Client: The target is a 4'-phosphopantetheinyl transferase domain-containing protein from Basidiomycota.

Target sequence: MLVGVGVDLVHLARVRSLCSRRTPLKLASRILSTQELDHYTHTAHTLDQQHHYLALRWAAKEAAYKALYPHCKPTWKDLAVSKPARSPKPALAWATDSSFVDPHLAHLAMHLSISHDNDHLVAFVVVEQRQP

Starting nanobody, numbered sequentially rather than by an antibody scheme: QVQLQESGGGLVQAGGSLRLSCTASGRTFSIELMGWFRQAPGKEREFVATVNLRAGLTDYADSVKGRFTISRDNAKNTVYLQMNSLKPEDTAVYYCAALDPGFSRDPDDYDYWGQGTQVTVSS

Predicted starting complex, target first:
Amino acid sequence: MLVGVGVDLVHLARVRSLCSRRTPLKLASRILSTQELDHYTHTAHTLDQQHHYLALRWAAKEAAYKALYPHCKPTWKDLAVSKPARSPKPALAWATDSSFVDPHLAHLAMHLSISHDNDHLVAFVVVEQRQP
Amino acid sequence: QVQLQESGGGLVQAGGSLRLSCTASGRTFSIELMGWFRQAPGKEREFVATVNLRAGLTDYADSVKGRFTISRDNAKNTVYLQMNSLKPEDTAVYYCAALDPGFSRDPDDYDYWGQGTQVTVSS
């Protein structure tokens, strides 16, 4: 059963502006879950890699929030984007250190699609409630 | 830098209404979320309400839902909190706050804060 759909468009110039005001690491600590922050510090070495890493997670998490609203309202730290082994695309999930004991959340499946062109990145999220 | 200025606080009898305003100035183009927190004497700062400035999505603490309404005027970079059916337990200093990016109820996530405005509800 479809719970919601969310879309968000991020212009990378906005991410660069936020990073210049706040530093990439400080912005990362705001957006990223603990598992993502660890991955970020080990994989995003150039400023361009850092901006792209953050823009992708920002767009994905904003789209996810829109898809879940008003059903539930996670923090940025409750969500994580990863690239599962052997997967051609990133996946959105509940963060591993998020202690959601709510059975309602356990039944939600979140689907993520990302597209980018030049200096824009779009994230599209579909949330469904899976039947047991 | 972003500066937030609250106004509209005061003394009101239980059952009454107040409207708080918060105007953002400075480098405001990147603010995505504005909202209100409150702090009663001897208590921690607690979430009251937020509004996402781009999408208009709102969030309310359970204790104020149905009585308080948050709204925005993007042309004036101003957020309003209409507080109806006020109770003595609503007595607190109300702080405007702004966050960029995301949604959060956690005051530790907010970057910008106003000075606060006192709301006192007498019985």

Consultant: All structures and binding effects here are computed, not measured.

Client: True or false: with Glu32Leu, Arg54Lys and Gly102Phe, the nanobody is predicted to bind less tightly than the starting design, our reference.

Consultant: True. In the reference, binder Glu32 in CDR1 forms a salt bridge with target Arg14, Arg54 in CDR2 pairs with target Asp8 and Glu62, and Gly102 in CDR3 grazes target Trp76. The candidate has no reliable pose, and no single change can be blamed.

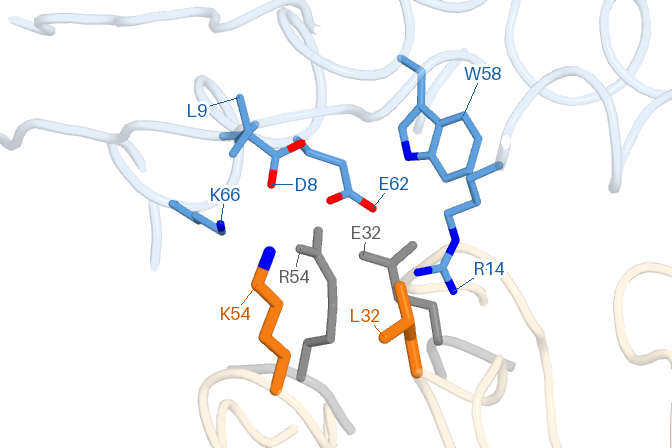
Arg54Lys and Glu32Leu near Asp8, Arg14 and Glu62, with old side chains gray, new ones orange and target residues blue. Only one of the repeated predictions is pictured each time, with dashes for its possible hydrogen bonds; the text goes by what most predictions agree on, which may be fewer bonds.

Client: Is the Phe103Ile candidate a tighter or looser binder than the reference?

Consultant: Tighter, by prediction. Phe103 in CDR3 rests against target Tyr65, while isoleucine reaches both Tyr65 and Trp76. The backbone of binder Pro101 also gains a hydrogen bond to target Arg30. A compact, branched side chain seems to fit these aromatic rings better. This becomes the reference.

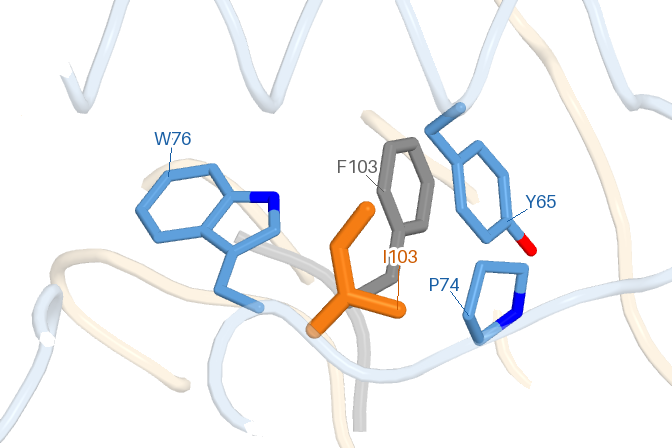
Phe103Ile with target Tyr65, Pro74 and Trp76.

Client: What do Glu32Val, Asn52His and Arg54Gln together do to affinity?

Consultant: They raise the predicted affinity. Val32 gives up the Arg14 salt bridge but lies against target Trp58 and Trp76. In CDR2, His52 hydrogen-bonds to target Glu62, which asparagine only brushed. Gln54 trades arginine's salt bridges for a hydrogen bond to target Lys66, and binder Phe29 settles against target Arg14 and Ser17.

Relief of repulsion may help, since Glu32 sat near target Glu62, and Arg54 near target Arg14 and Lys66. The credit belongs to the trio, and all three carry forward.

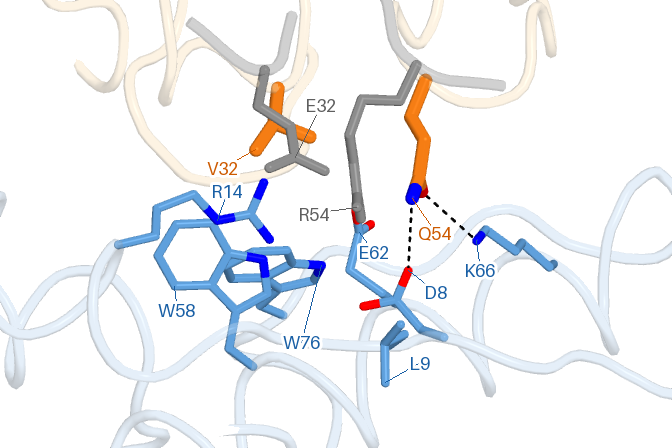
Arg54Gln and Glu32Val among target Asp8, Arg14, Trp58, Glu62, Lys66 and Trp76.

Client: Assume Pro101Tyr is introduced. Is binding predicted to drop?

Consultant: Yes, sharply. This CDR3 proline nestles among target Leu27, Arg30, Trp58 and Trp76. Tyrosine reaches Leu18 and Arg22 and hydrogen-bonds to Arg30, but leaves both tryptophans. Binder Phe29 and Ser30 lose their packing too, suggesting that the larger ring displaces CDR1.

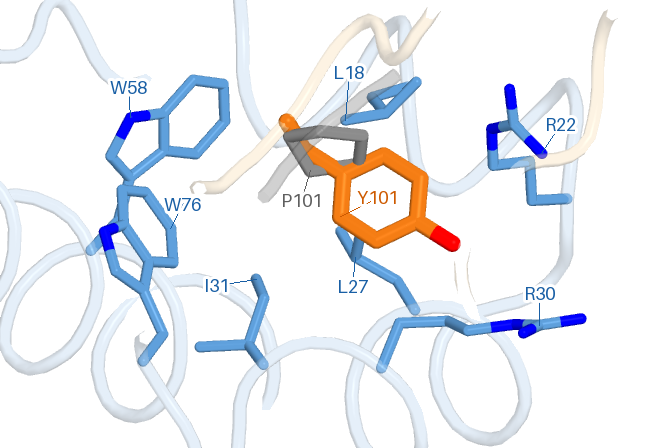
Pro101Tyr with target Leu18, Leu27, Arg30, Trp58 and Trp76.

Client: Quick check on Ile103Asp: gain, loss or wash?

Consultant: A large predicted loss, with no dependable pose. Isoleucine covers target Tyr65 and Trp76, and a carboxylate there would probably shed water without finding a compensating partner.

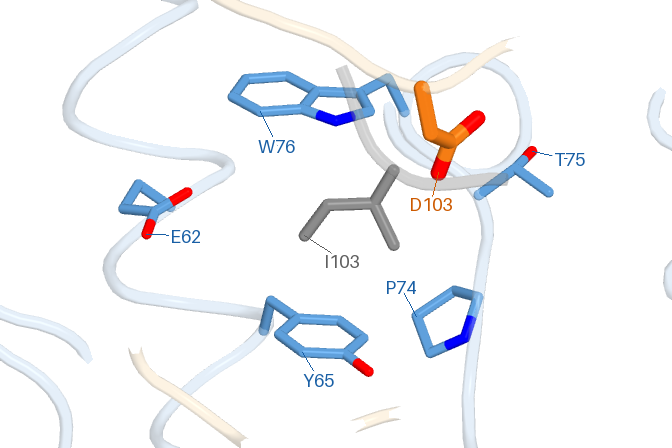
Ile103Asp with target Glu62, Tyr65 and Trp76.

Client: Suppose Asp100Phe goes in. What happens to binding?

Consultant: It would probably weaken. Asp100 in CDR3 makes a salt bridge with target Arg21 and a backbone hydrogen bond to Arg22. Phenylalanine instead leans on Leu18 and Arg22, while binder Ser30 and Tyr112 lose their hydrogen bonds to Arg21. The added packing apparently cannot replace that polar network.

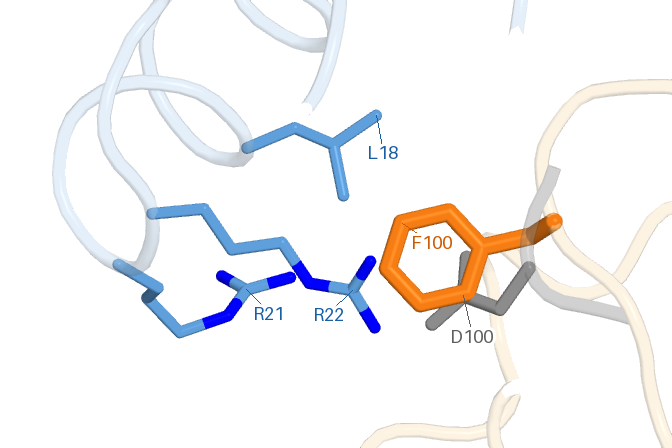
Asp100Phe with target Leu18, Arg21 and Arg22.

Client: True or false: Pro101Trp binds less tightly than the reference.

Consultant: True, and by a wide predicted margin. Tryptophan adds target Leu18 and Ile31 to proline's contacts but loses Trp76. As with tyrosine, binder Phe29 and Ser30 lose their packing, so the space seems suited to something small.

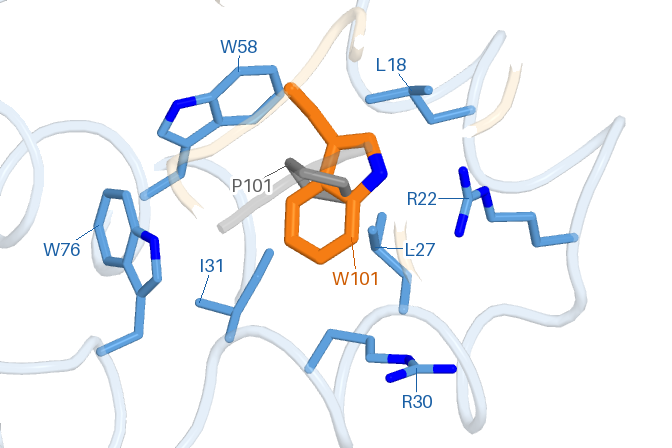
Pro101Trp with target Leu18, Leu27, Ile31, Trp58 and Trp76.

Client: Is Ile103Met tighter or looser?

Consultant: Looser, in the model. Methionine touches the same target Tyr65 and Trp76, so the contacts don't explain it. Its more flexible chain may cost more to hold in place.

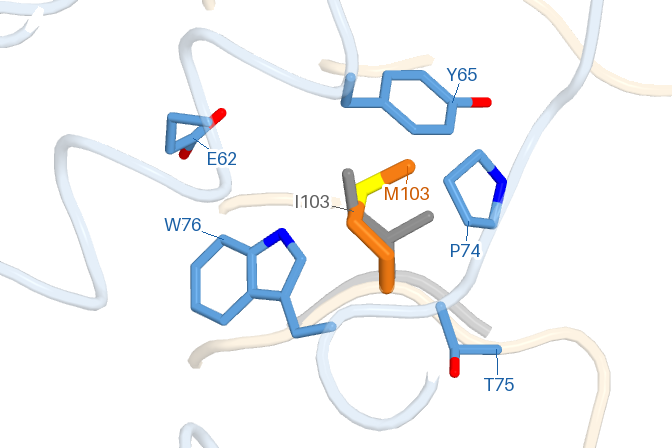
Ile103Met with target Tyr65 and Trp76.

Client: What do Gln54Tyr, Leu99Asp and Ser104Leu do to affinity?

Consultant: They lower it greatly, by prediction. In the reference, Gln54 hydrogen-bonds to target Lys66, while Leu99 and Ser104 in CDR3 just skim target Arg30 and Thr75, respectively. An acid near Arg30 sounds attractive, but the combination yields no trustworthy pose, and the effects can't be separated.

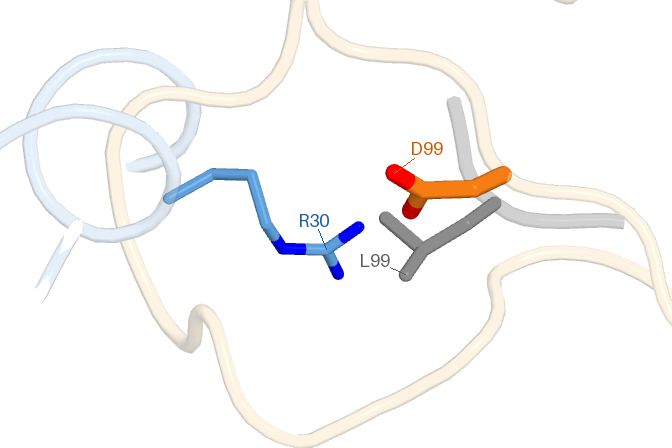
Leu99Asp near target Arg30, laid onto the reference pose.

Client: With Asp100Tyr, is binding predicted to drop?

Consultant: Yes, steeply, and the pose becomes uncertain. Like phenylalanine, tyrosine removes the charge that pairs with target Arg21. Why it fares even worse is unclear.

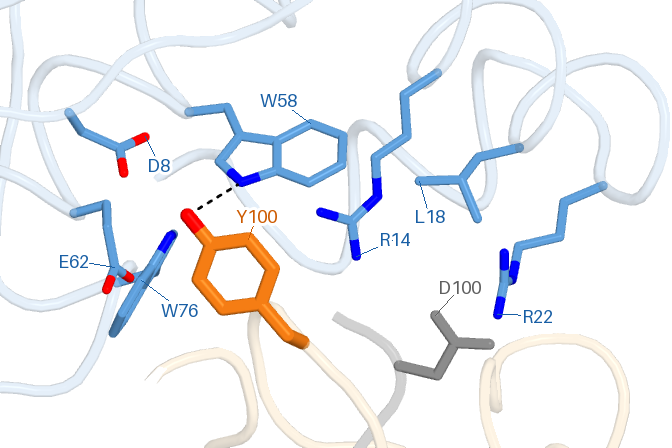
Asp100Tyr with target Arg14, Leu18 and Arg22.

Client: Leu57Thr, Asp109Arg and Tyr112Ile together: gain, loss or wash?

Consultant: A heavy predicted loss, without a convincing pose. Leu57 in CDR2 normally lies across target Tyr65, Lys66 and Tyr69. In CDR3, Asp109's backbone hydrogen-bonds to target Arg30, and Tyr112 bonds to target Arg21. Adding arginine beside Arg30 could be repulsive, but any of the three might be responsible.

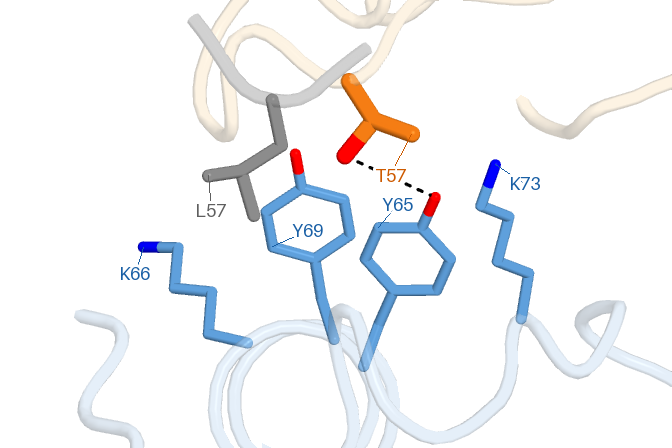
Leu57Thr with target Tyr65, Lys66 and Tyr69.

Client: Suppose Leu57Arg is introduced alone. What happens?

Consultant: Binding would probably weaken a great deal, and no clear pose emerges. Arginine replaces a hydrophobic contact with the two target tyrosines and would bring positive charge toward target Lys66 and Lys73.

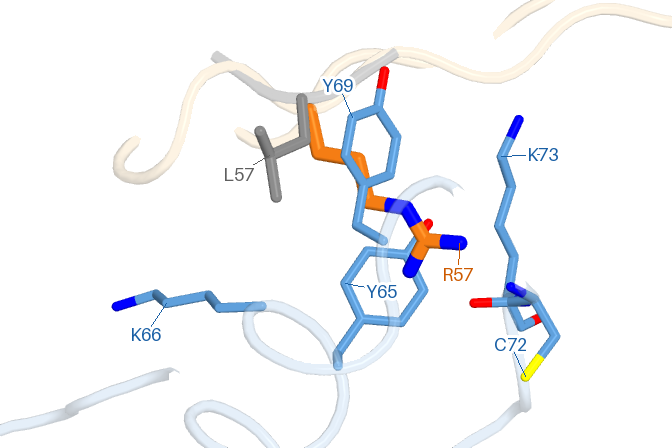
Leu57Arg laid onto the reference pose, near target Tyr65, Lys66, Tyr69 and Lys73.

Client: True or false: Ser104Gly binds less tightly than the reference.

Consultant: False, it is predicted to bind more tightly. Serine and glycine both only graze target Thr75, so contacts offer no explanation. Glycine may let CDR3 bend more comfortably next to Ile103. This candidate is the new reference.

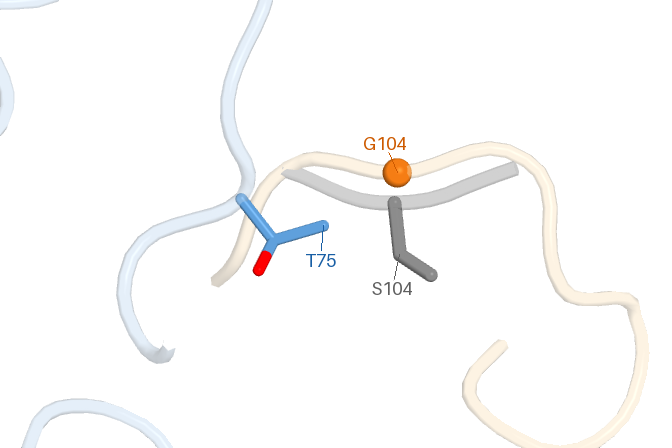
Ser104Gly beside target Thr75.

Client: Is a candidate with Asp100Ser, Gly102Ser and Asp109Glu tighter or looser?

Consultant: Much looser, by prediction, with no settled pose. In the current reference, Asp100 forms its salt bridge with target Arg22, Gly102 lies close to target Trp76, and Asp109's backbone holds target Arg30. Losing the charge at 100 fits the earlier results, though the other changes may contribute.

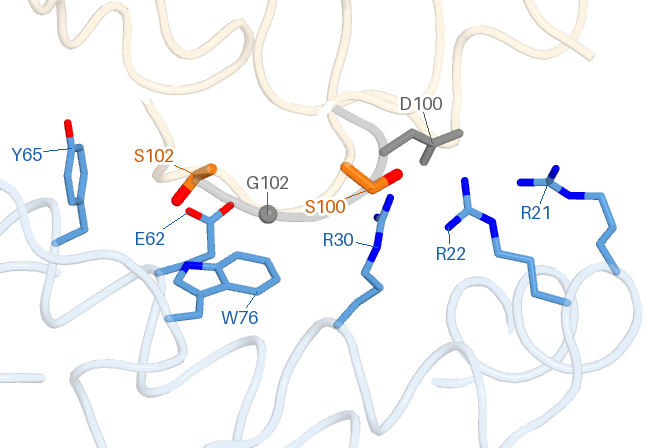
Asp100Ser and Gly102Ser laid onto the reference pose, near target Arg21, Arg22 and Trp76.

Client: What does Leu57Ile do to affinity?

Consultant: It lowers the computed affinity. Isoleucine keeps the contacts with target Tyr65, Lys66 and Tyr69, and binder Ala55 gains one with Lys66. However, neighboring Thr58 loses its hydrogen bonds to Tyr69. Branching nearer the backbone may nudge CDR2 out of position.

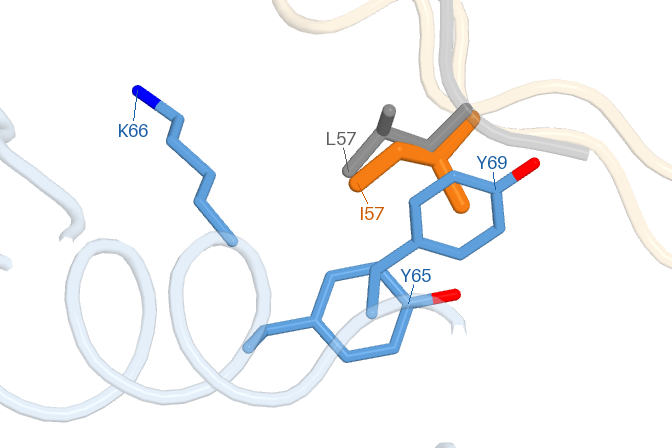
Leu57Ile with target Tyr65, Lys66 and Tyr69.

Client: Assume Asp111Gln. Is binding predicted to drop?

Consultant: Yes, severely, leaving the pose in doubt. Asp111 in CDR3 forms salt bridges with both target Arg22 and Arg30. Glutamine can hydrogen-bond but is neutral, so the charge probably matters here.

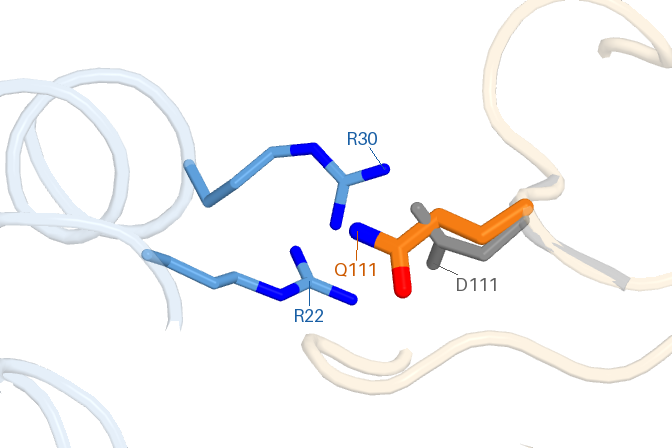
Asp111Gln laid onto the reference pose, near target Arg22 and Arg30.

Client: And Asp100Leu: gain, loss or wash?

Consultant: A major predicted loss. Leucine keeps the backbone hydrogen bond to target Arg22 but cannot form the salt bridge. Binder Pro101 picks up target Ile31, while Val32 slips off target Trp76. Since leucine is shaped much like aspartate, the missing charge is the likely cause.

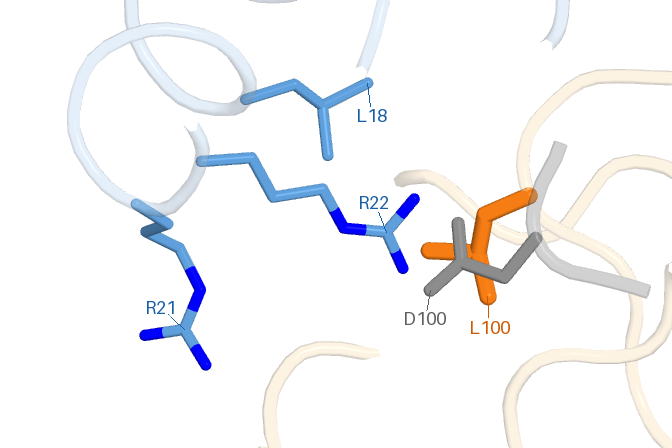
Asp100Leu with target Leu18, Arg21 and Arg22.

Client: Suppose Ile103Leu goes in. What happens to binding?

Consultant: Probably very little. Leucine also sits against target Tyr65 and Trp76. Binder His52 gains packing on target Glu62, while Asp109 loses its backbone bond to target Arg30. Either branched side chain seems to suit this spot, and the reference keeps isoleucine.

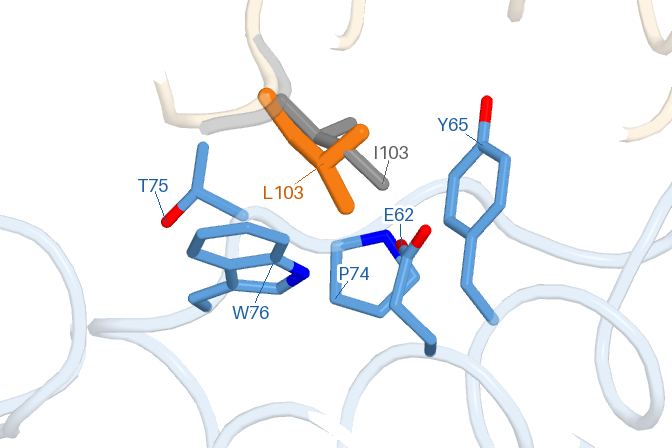
Ile103Leu with target Glu62, Tyr65 and Trp76.

Client: Which design is best overall?

Consultant: The one carrying Glu32Val, Asn52His, Arg54Gln, Phe103Ile and Ser104Gly. It is predicted to bind far better than the starting design, with a confidently modelled interface.

Final sequence: QVQLQESGGGLVQAGGSLRLSCTASGRTFSIVLMGWFRQAPGKEREFVATVHLQAGLTDYADSVKGRFTISRDNAKNTVYLQMNSLKPEDTAVYYCAALDPGIGRDPDDYDYWGQGTQVTVSS

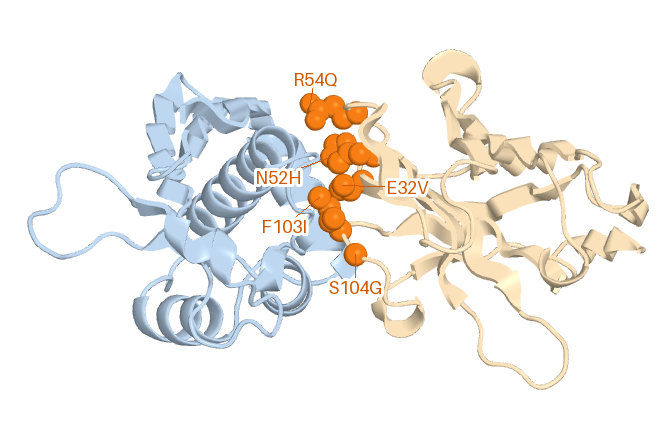
The final complex, with the target pale blue, the binder pale orange and side chains that differ from the start as orange spheres.

Client: So what does this target want from a binder?

Consultant: The predictions favor acids facing its helical arginines: binder Asp100 near Arg21 and Arg22, and Asp111 between Arg22 and Arg30. On its hydrophobic surface they favor compact shapes, with Pro101 among Leu27, Trp58 and Trp76, and isoleucine or leucine at 103 against Tyr65 and Trp76, followed by glycine at 104.

In CDR2, they favor Leu57 on target Tyr65 and Tyr69, with Thr58 hydrogen-bonding to Tyr69 and Asp59 pairing with Lys73. Val32, His52 and Gln54 are favored as a set, placing a small hydrophobe by target Trp76 and polar partners among the mixed charges of Asp8, Glu62 and Lys66.

They argue against neutralizing binder position 100 or 111, putting large aromatics at 101, and placing charge at 57 or 103. Even conservative changes, such as isoleucine at 57 or methionine at 103, carry a predicted cost.